The target was a DUF1905 domain-containing protein from Nocardioides, possibly one domain of a longer chain. Its site combined strand residues (F32, R57, S68, T69, S70, F72, P73, V79, P81) with loop residues (Y25, W30, R51, G52, F53, G54, S74, L82, K83), mixing aromatic side chains with several positive charges. The binder was a nanobody, numbered sequentially along its chain rather than by an antibody scheme. All structures and changes in binding described here were computed, and none was measured.

Target sequence: MESAAAGGEPDGGGTWEFEAEPWPYETGSWVFVTLPEDVDEEVRLLSGPRRGFGSVRVEVSCGSSTWSTSVFPSADGFVLPLKAAVRRAELLEVGSPARFTLRLL

Starting nanobody: QVQLVESGGGLVQAGGSLRLSCAASGSISSAFQSGWYRQAPGKERELVAAIMSNSVSPYYADSVKGRFTISRDNAKNTVYLQMNSLKPEDTAVYYCAALSLDDDEPYWGQGTQVTVSS

Co-folded model of the target and the binder:
Amino acid sequence: MESAAAGGEPDGGGTWEFEAEPWPYETGSWVFVTLPEDVDEEVRLLSGPRRGFGSVRVEVSCGSSTWSTSVFPSADGFVLPLKAAVRRAELLEVGSPARFTLRLL
Amino acid sequence: QVQLVESGGGLVQAGGSLRLSCAASGSISSAFQSGWYRQAPGKERELVAAIMSNSVSPYYADSVKGRFTISRDNAKNTVYLQMNSLKPEDTAVYYCAALSLDDDEPYWGQGTQVTVSS
């Protein structure tokens, strides 16, 4: 049976796997993904105290890269910034879906 | 170094309007998020409105939706908060905040007092 781990199966204590399409924020090095609705809802339910601008600290994996960062609330849900070094290392491109694993810290 | 300076606060009657400005020294173009918090006496500081640099929809707290509008002028390194239909419960010190993608913690202004009398 296929696991529902993608899209918010939290048996691992606040870890999710999902696909998301990077989108541009503005000219230059700013690119983001938006957390899918089910992952967004569970992050809101399971996260601890919020940090600046309502952010939640997370560990993210994509391909061979793992890094710590924050997700930030927006009108469409939490957004995850993708810094240029990670985008280069994992060949992440605007408009091309990629798979991410996100864990609450 | 980035410094944030708020202005535009003051005393206003209920139903009135104020426009807050937050001018940044240094490069505010590196800020991922800019916005406004407020803190009323005896209460915790709360996020009021936030805007990503040249972003899609701004964020607003439920208590201010439809009354407050945040905007940004990148050429002037300035973030604005237009506050309309002010209520006594909007009385607080308003703090400008900015968060750079390279930093874990926001930069904070010194605050500007807004007092709304009934």

In the starting model, the target's F53 lay among the binder's Q33, Y37, L47, A50, A97, L99 and P106, with Y37 hydrogen bonding to its backbone. CDR1 rested against the target's W30, F32 and F72, CDR2 met its Y25 and E26, and CDR3 formed salt bridges to its R51 and R57. Each trial was compared with the reference, the best design up to that point. Edits always refer to binder residues.

Trial 1, S34→G/A97→V, gave a large predicted loss. S34 in CDR1 had grazed the target's F53, and A97 in CDR3 had sat against the same ring. The variant could not be placed reliably, so its contacts were unknown. Valine may have crowded the ring, or glycine may have loosened the backbone nearby, but the pair did not separate these possibilities.

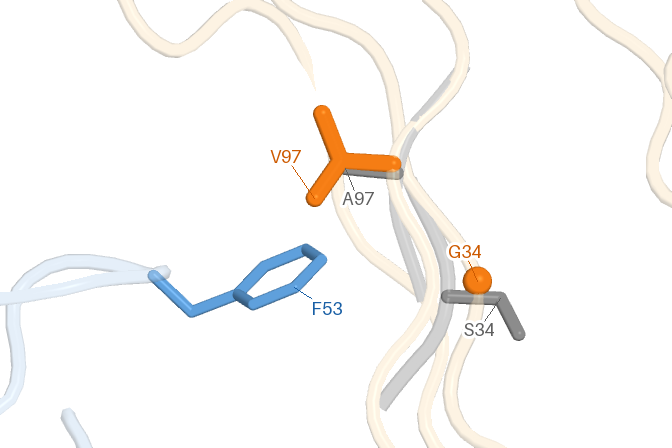
S34→G/A97→V near the target's F53, with the variant laid onto the earlier pose, old side chains in gray, new ones in orange and target residues in blue. Throughout, dashed lines are the polar contacts of just the one model drawn; the discussion ignores those that don't recur across predictions.

In trial 2, F32→L/S53→Y, predicted affinity fell. The binder's F32 had nestled against the target's W30, F32 and F72, while S53 in CDR2 had hydrogen bonded to the target's Y25 and E26. No dependable pose emerged for the variant. Removing an aromatic ring and putting a bulky one in place of a small polar residue could each have been responsible.

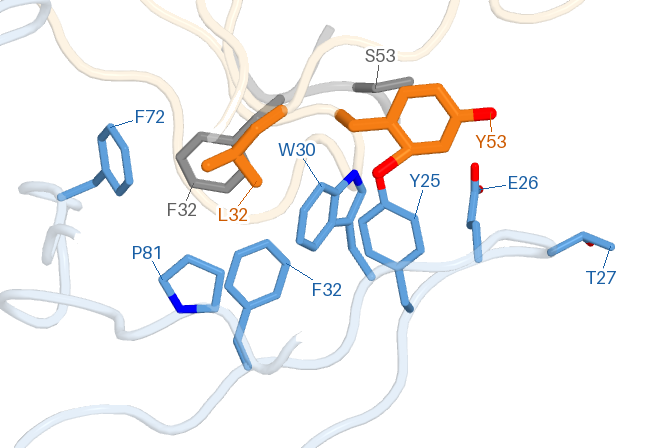
F32→L/S53→Y with the target's Y25, E26, W30, F32 and F72.

Trial 3, A98→T, ranked about level with the reference. This CDR3 position only brushed the target's F53 with either side chain, so the added methyl and hydroxyl apparently found little to do. The starting design remained the reference.

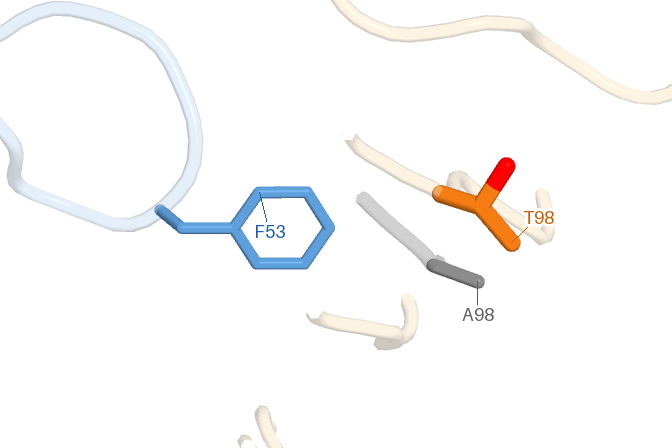
A98→T beside the target's F53.

Trial 4, S29→M/L101→W, was expected to hurt. S29 in CDR1 had made no lasting contact, whereas L101 in CDR3 had leaned on the target's W30 and P81. The variant's pose was uncertain. Tryptophan may have been too large for the leucine's place, although an effect of the methionine could not be excluded.

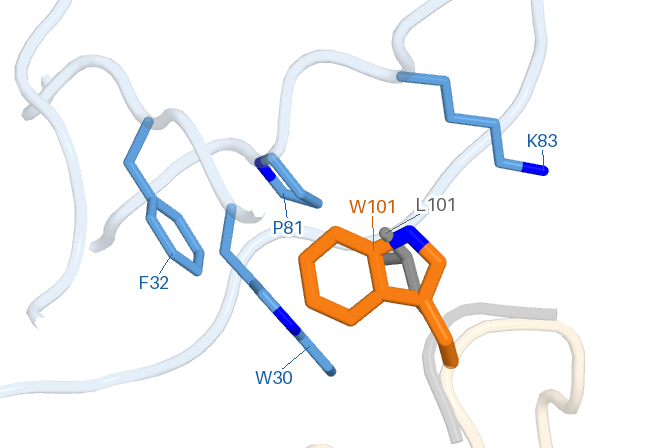
L101→W with the target's W30, F32, P81 and K83.

With S57→R in trial 5, predicted affinity was essentially unchanged. Serine and arginine alike only skimmed the target's A75 from CDR2, and the new charge formed no salt bridge. Elsewhere, the binder's F32 reached the target's P81 and its M52 reached the target's F32, without a clear benefit. The edit was not kept.

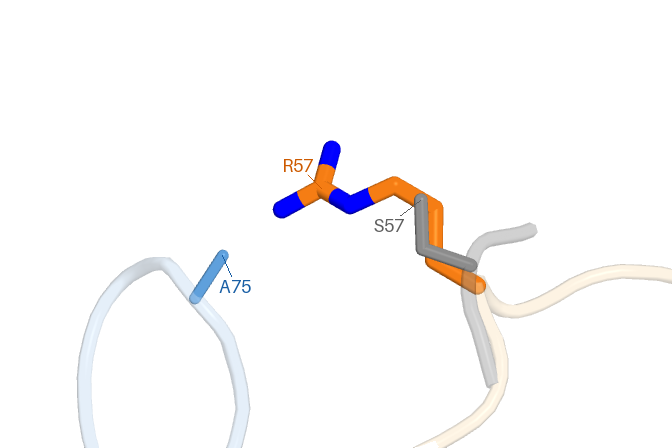
S57→R near the target's A75, with the old binder laid onto the new pose.

Trial 6, Q33→A, produced a predicted gain. Both residues touched the target's F53 from CDR1, but alanine did so without placing a long polar side chain beside the ring. The binder's F32 gained the target's P81, and M52 moved from the target's Y25 to F72. The binder's S53 gave up its hydrogen bond to E26 and met the target's F32. The smaller residue probably let the hydrophobic surfaces settle together more closely. This design became the reference.

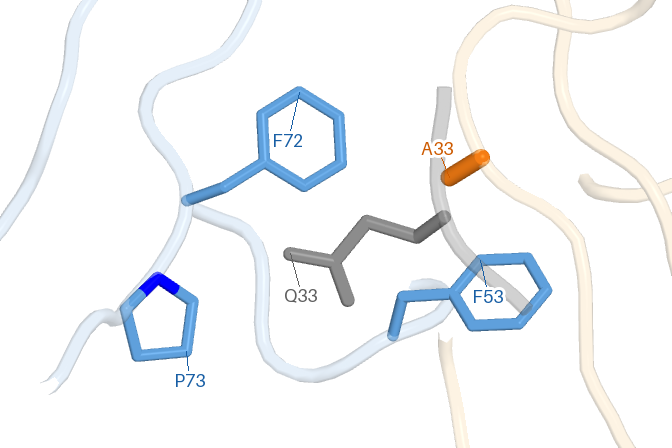
Q33→A with the target's F53, F72 and P73.

The variant in trial 7, M52→N, ranked worse. Methionine in CDR2 had lain against the target's F72, and the shorter, polar asparagine held no stable contact. The binder's S53 and V56 also left the target's F32. New hydrogen bonds to the target's W30, Y25 and R51 did not make up the difference, suggesting that nonpolar contact mattered more here.

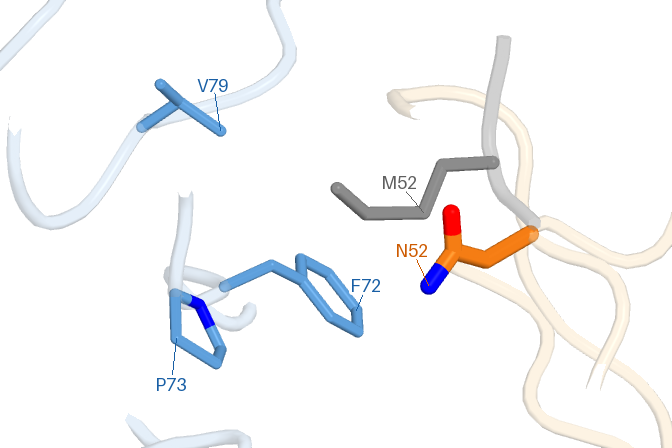
M52→N with the target's F72, P73 and V79.

Trial 8, S55→L, was expected to be a stronger binder. Serine in CDR2 had touched the target's P24 and hydrogen bonded to E26, while leucine merely grazed Y25, so the residue's own contacts did not explain the result. Around it, the binder's M52 gained the target's F53, S53 hydrogen bonded to W30, and N54 replaced S53 and V56 against the target's F32. The benefit may have come from this reseating of the loop. The reference now carried Q33→A/S55→L.

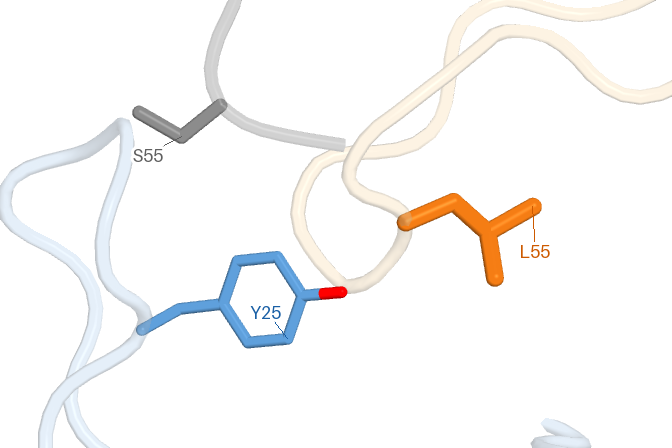
S55→L near the target's Y25, with the old binder laid onto the new pose.

Trial 9, S34→T, made no appreciable difference to the ranking. Threonine stayed at the fringe of the target's F53, as serine had, and a backbone hydrogen bond from the binder's D104 to the target's R51 disappeared at no evident cost. The extra methyl seemed tolerated, but was not carried forward.

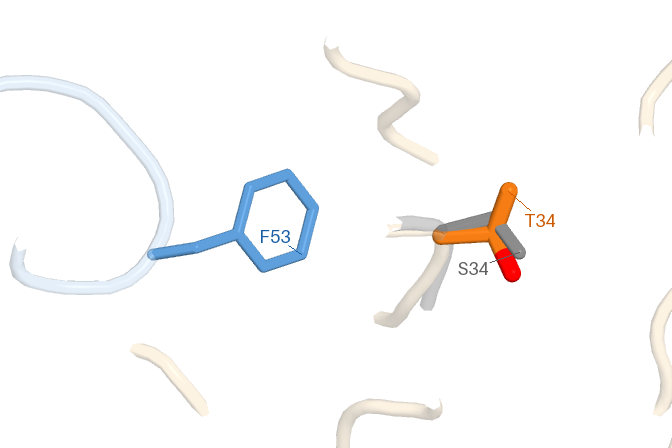
S34→T beside the target's F53.

Trial 10 applied M52→N to the current reference, and predicted affinity fell sharply. Methionine now spanned the target's F53 and F72, and asparagine engaged neither. The binder's V56 also lost its side-chain contact with the target's Y25, and L101 lost K83. The penalty was larger than in trial 7, plausibly because the methionine had more aromatic surface to give up.

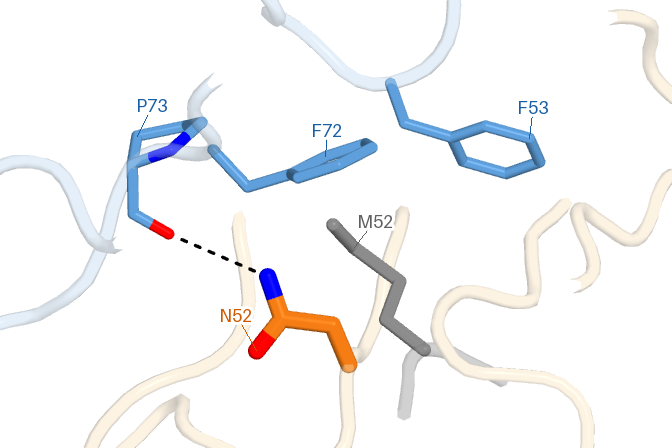
M52→N with the target's F53, F72 and P73.

Trial 11, L55→V/V56→I, led to a predicted loss. V55 gained a backbone hydrogen bond to the target's Y25, and I56 preserved both the backbone bond and the side-chain contact that valine had made there. However, the binder's M52 no longer reached the target's F53. These conservative changes may have shifted CDR2 enough to spoil that contact, though neither could be blamed individually.

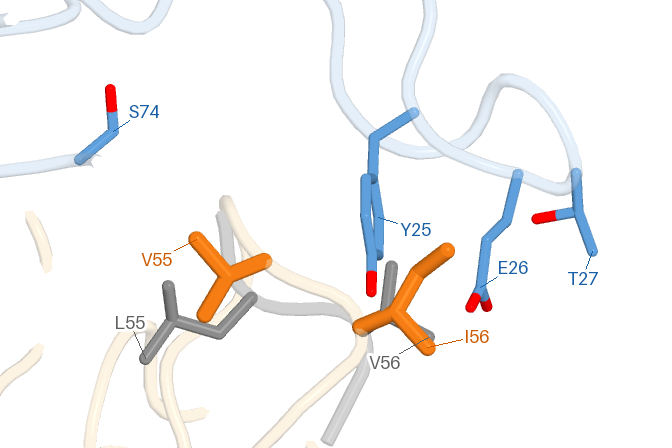
L55→V/V56→I with the target's Y25, E26, T27 and S74.

In trial 12, L99→Y ranked worse than the reference. Leucine in CDR3 had sat against the target's F53 and F72. Tyrosine retained both, extended to S70, and hydrogen bonded to the target's R57 and S70, so the contacts alone did not account for the loss. In this loop setting, fitting the larger ring or stripping water from its hydroxyl may have cost more than the bonds returned.

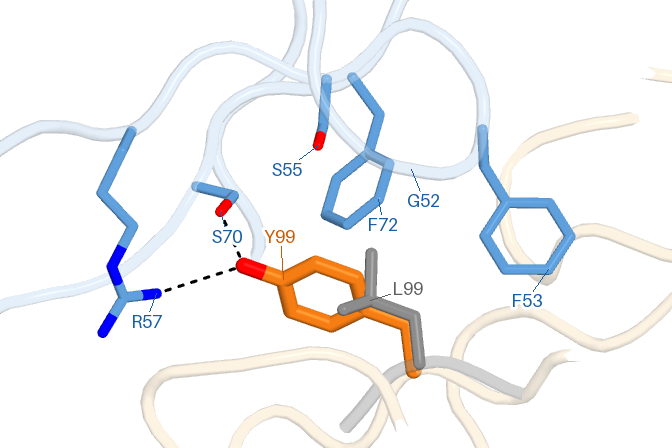
L99→Y with the target's F53, R57, S70 and F72.

Trial 13, F32→L, was expected to be a much weaker binder. Leucine still touched the target's W30, F32 and F72 but fell short of P81. In CDR2, N54 lost its hydrogen bond to the target's P73 backbone and V56 let go of Y25. New contacts, including a salt bridge from the binder's D104 to the target's R51, did not compensate. The broad, flat phenyl ring appeared to fill this aromatic patch in a way leucine could not, which may also have contributed to trial 2.

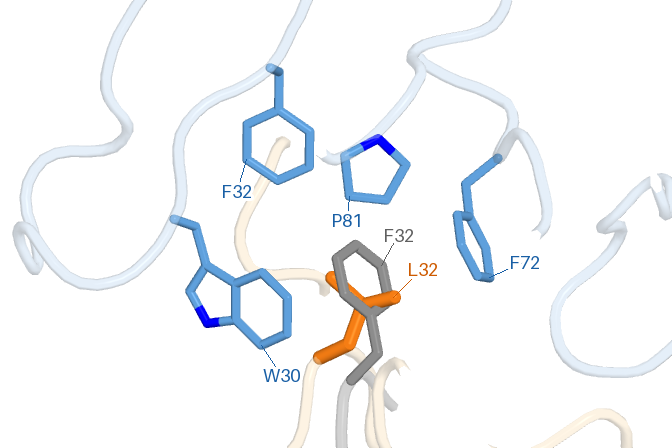
F32→L with the target's W30, F32, F72 and P81.

Predicted affinity dropped in trial 14, D102→S. The CDR3 aspartate had formed a salt bridge with the target's K83, and the uncharged serine found no regular partner. Its neighbor L101 lost K83 and a backbone hydrogen bond to the target's R57, while the binder's F32 lost P81. The charge pair probably helped hold this part of CDR3 against the target.

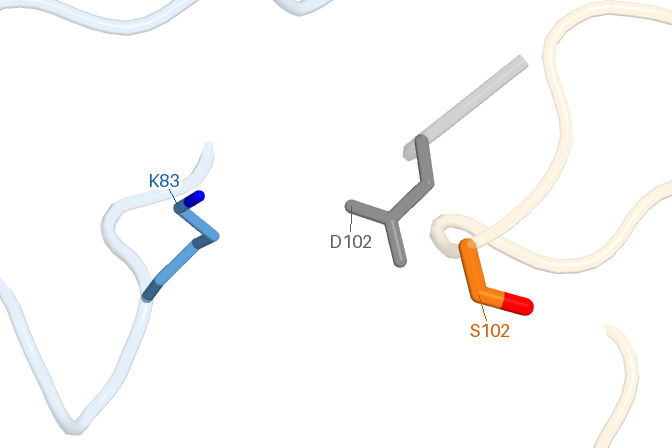
D102→S near the target's K83.

Trial 15, N54→L/V56→M, was expected to hurt binding. Leucine kept the asparagine's contacts with the target's F32 and V79 and added Y25 and S74, but the hydrogen bond to the P73 backbone was gone. M56 lost the valine's hold on Y25. The binder's F32 also parted from P81, M52 from F72, and S53 lost its bond to W30. Added hydrophobic bulk seemed to displace CDR2, with each edit's share unresolved.

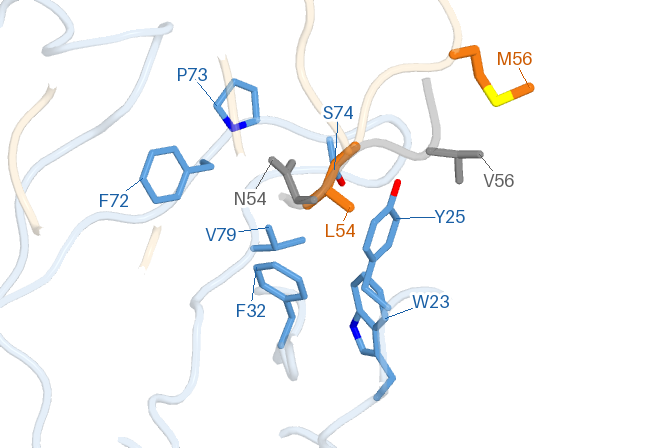
N54→L/V56→M with the target's Y25, F32, P73, S74 and V79.

Trial 16, L99→Y/P106→T, ranked better. Tyrosine lay against the target's F53 and F72, as leucine had, without the hydrogen bonds seen in trial 12. Proline had grazed the target's G52, and threonine lightly touched G52 and F53. The binder's D104 gained contact with T69 and a hydrogen bond to S70, while Y37 lost its side-chain contact with F53, and L101 lost F72 and its backbone bond to R57. Since L99→Y alone had been a predicted loss against the same reference, P106→T made the difference in the presence of tyrosine, perhaps by freeing the CDR3 backbone to accommodate the ring. It was not tested alone, and both edits were kept.

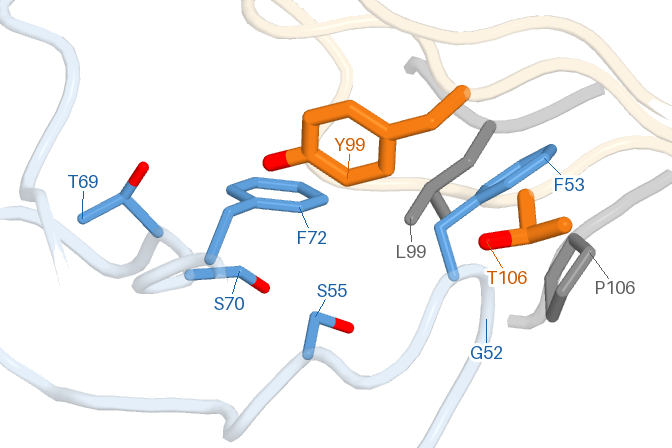
L99→Y/P106→T with the target's G52, F53, T69, S70 and F72.

The best design overall was that of trial 16, carrying Q33→A/S55→L/L99→Y/P106→T. It ranked far better than the start, and its interface was predicted with confidence.

Final nanobody: QVQLVESGGGLVQAGGSLRLSCAASGSISSAFASGWYRQAPGKERELVAAIMSNLVSPYYADSVKGRFTISRDNAKNTVYLQMNSLKPEDTAVYYCAAYSLDDDETYWGQGTQVTVSS

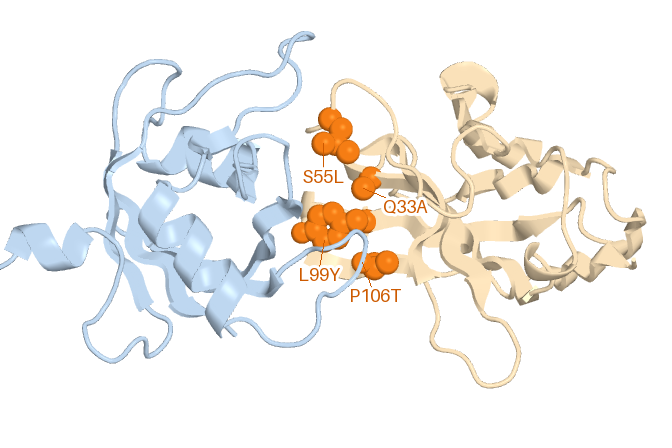
The whole final complex, with the target in pale blue, the binder in pale orange and the side chains that differ from the start as orange spheres.

Overall, the predictions favored a binder that enclosed the target's F53 in nonpolar side chains and covered the neighboring aromatic patch. On the binder, that meant phenylalanine at 32 against the target's W30, F32, F72 and P81, a small alanine at 33, and methionine at 52 spanning F53 and F72. The binder's L47, A50 and A97 completed the surroundings of F53, with Y37 bonding to its backbone. In CDR2, the preferred arrangement had polar S53 and N54 hydrogen bonding to the target's W30 and P73, leucine at 55, and V56 against Y25. In CDR3, it had L101 against W30 and P81, acidic residues at 102 and 104 for the target's K83 and R57, and tyrosine at 99 only when paired with threonine at 106.

The predictions disfavored leucine at binder position 32, asparagine at 52 and removal of the charge at 102. Larger residues at 53, 54, 56, 97 and 101 also fared poorly, though only in paired edits, while the single substitutions at 34, 57 and 98 offered nothing. Extra hydrogen bonds were an unreliable guide, and keeping close contact with the target's aromatic rings appeared to matter more.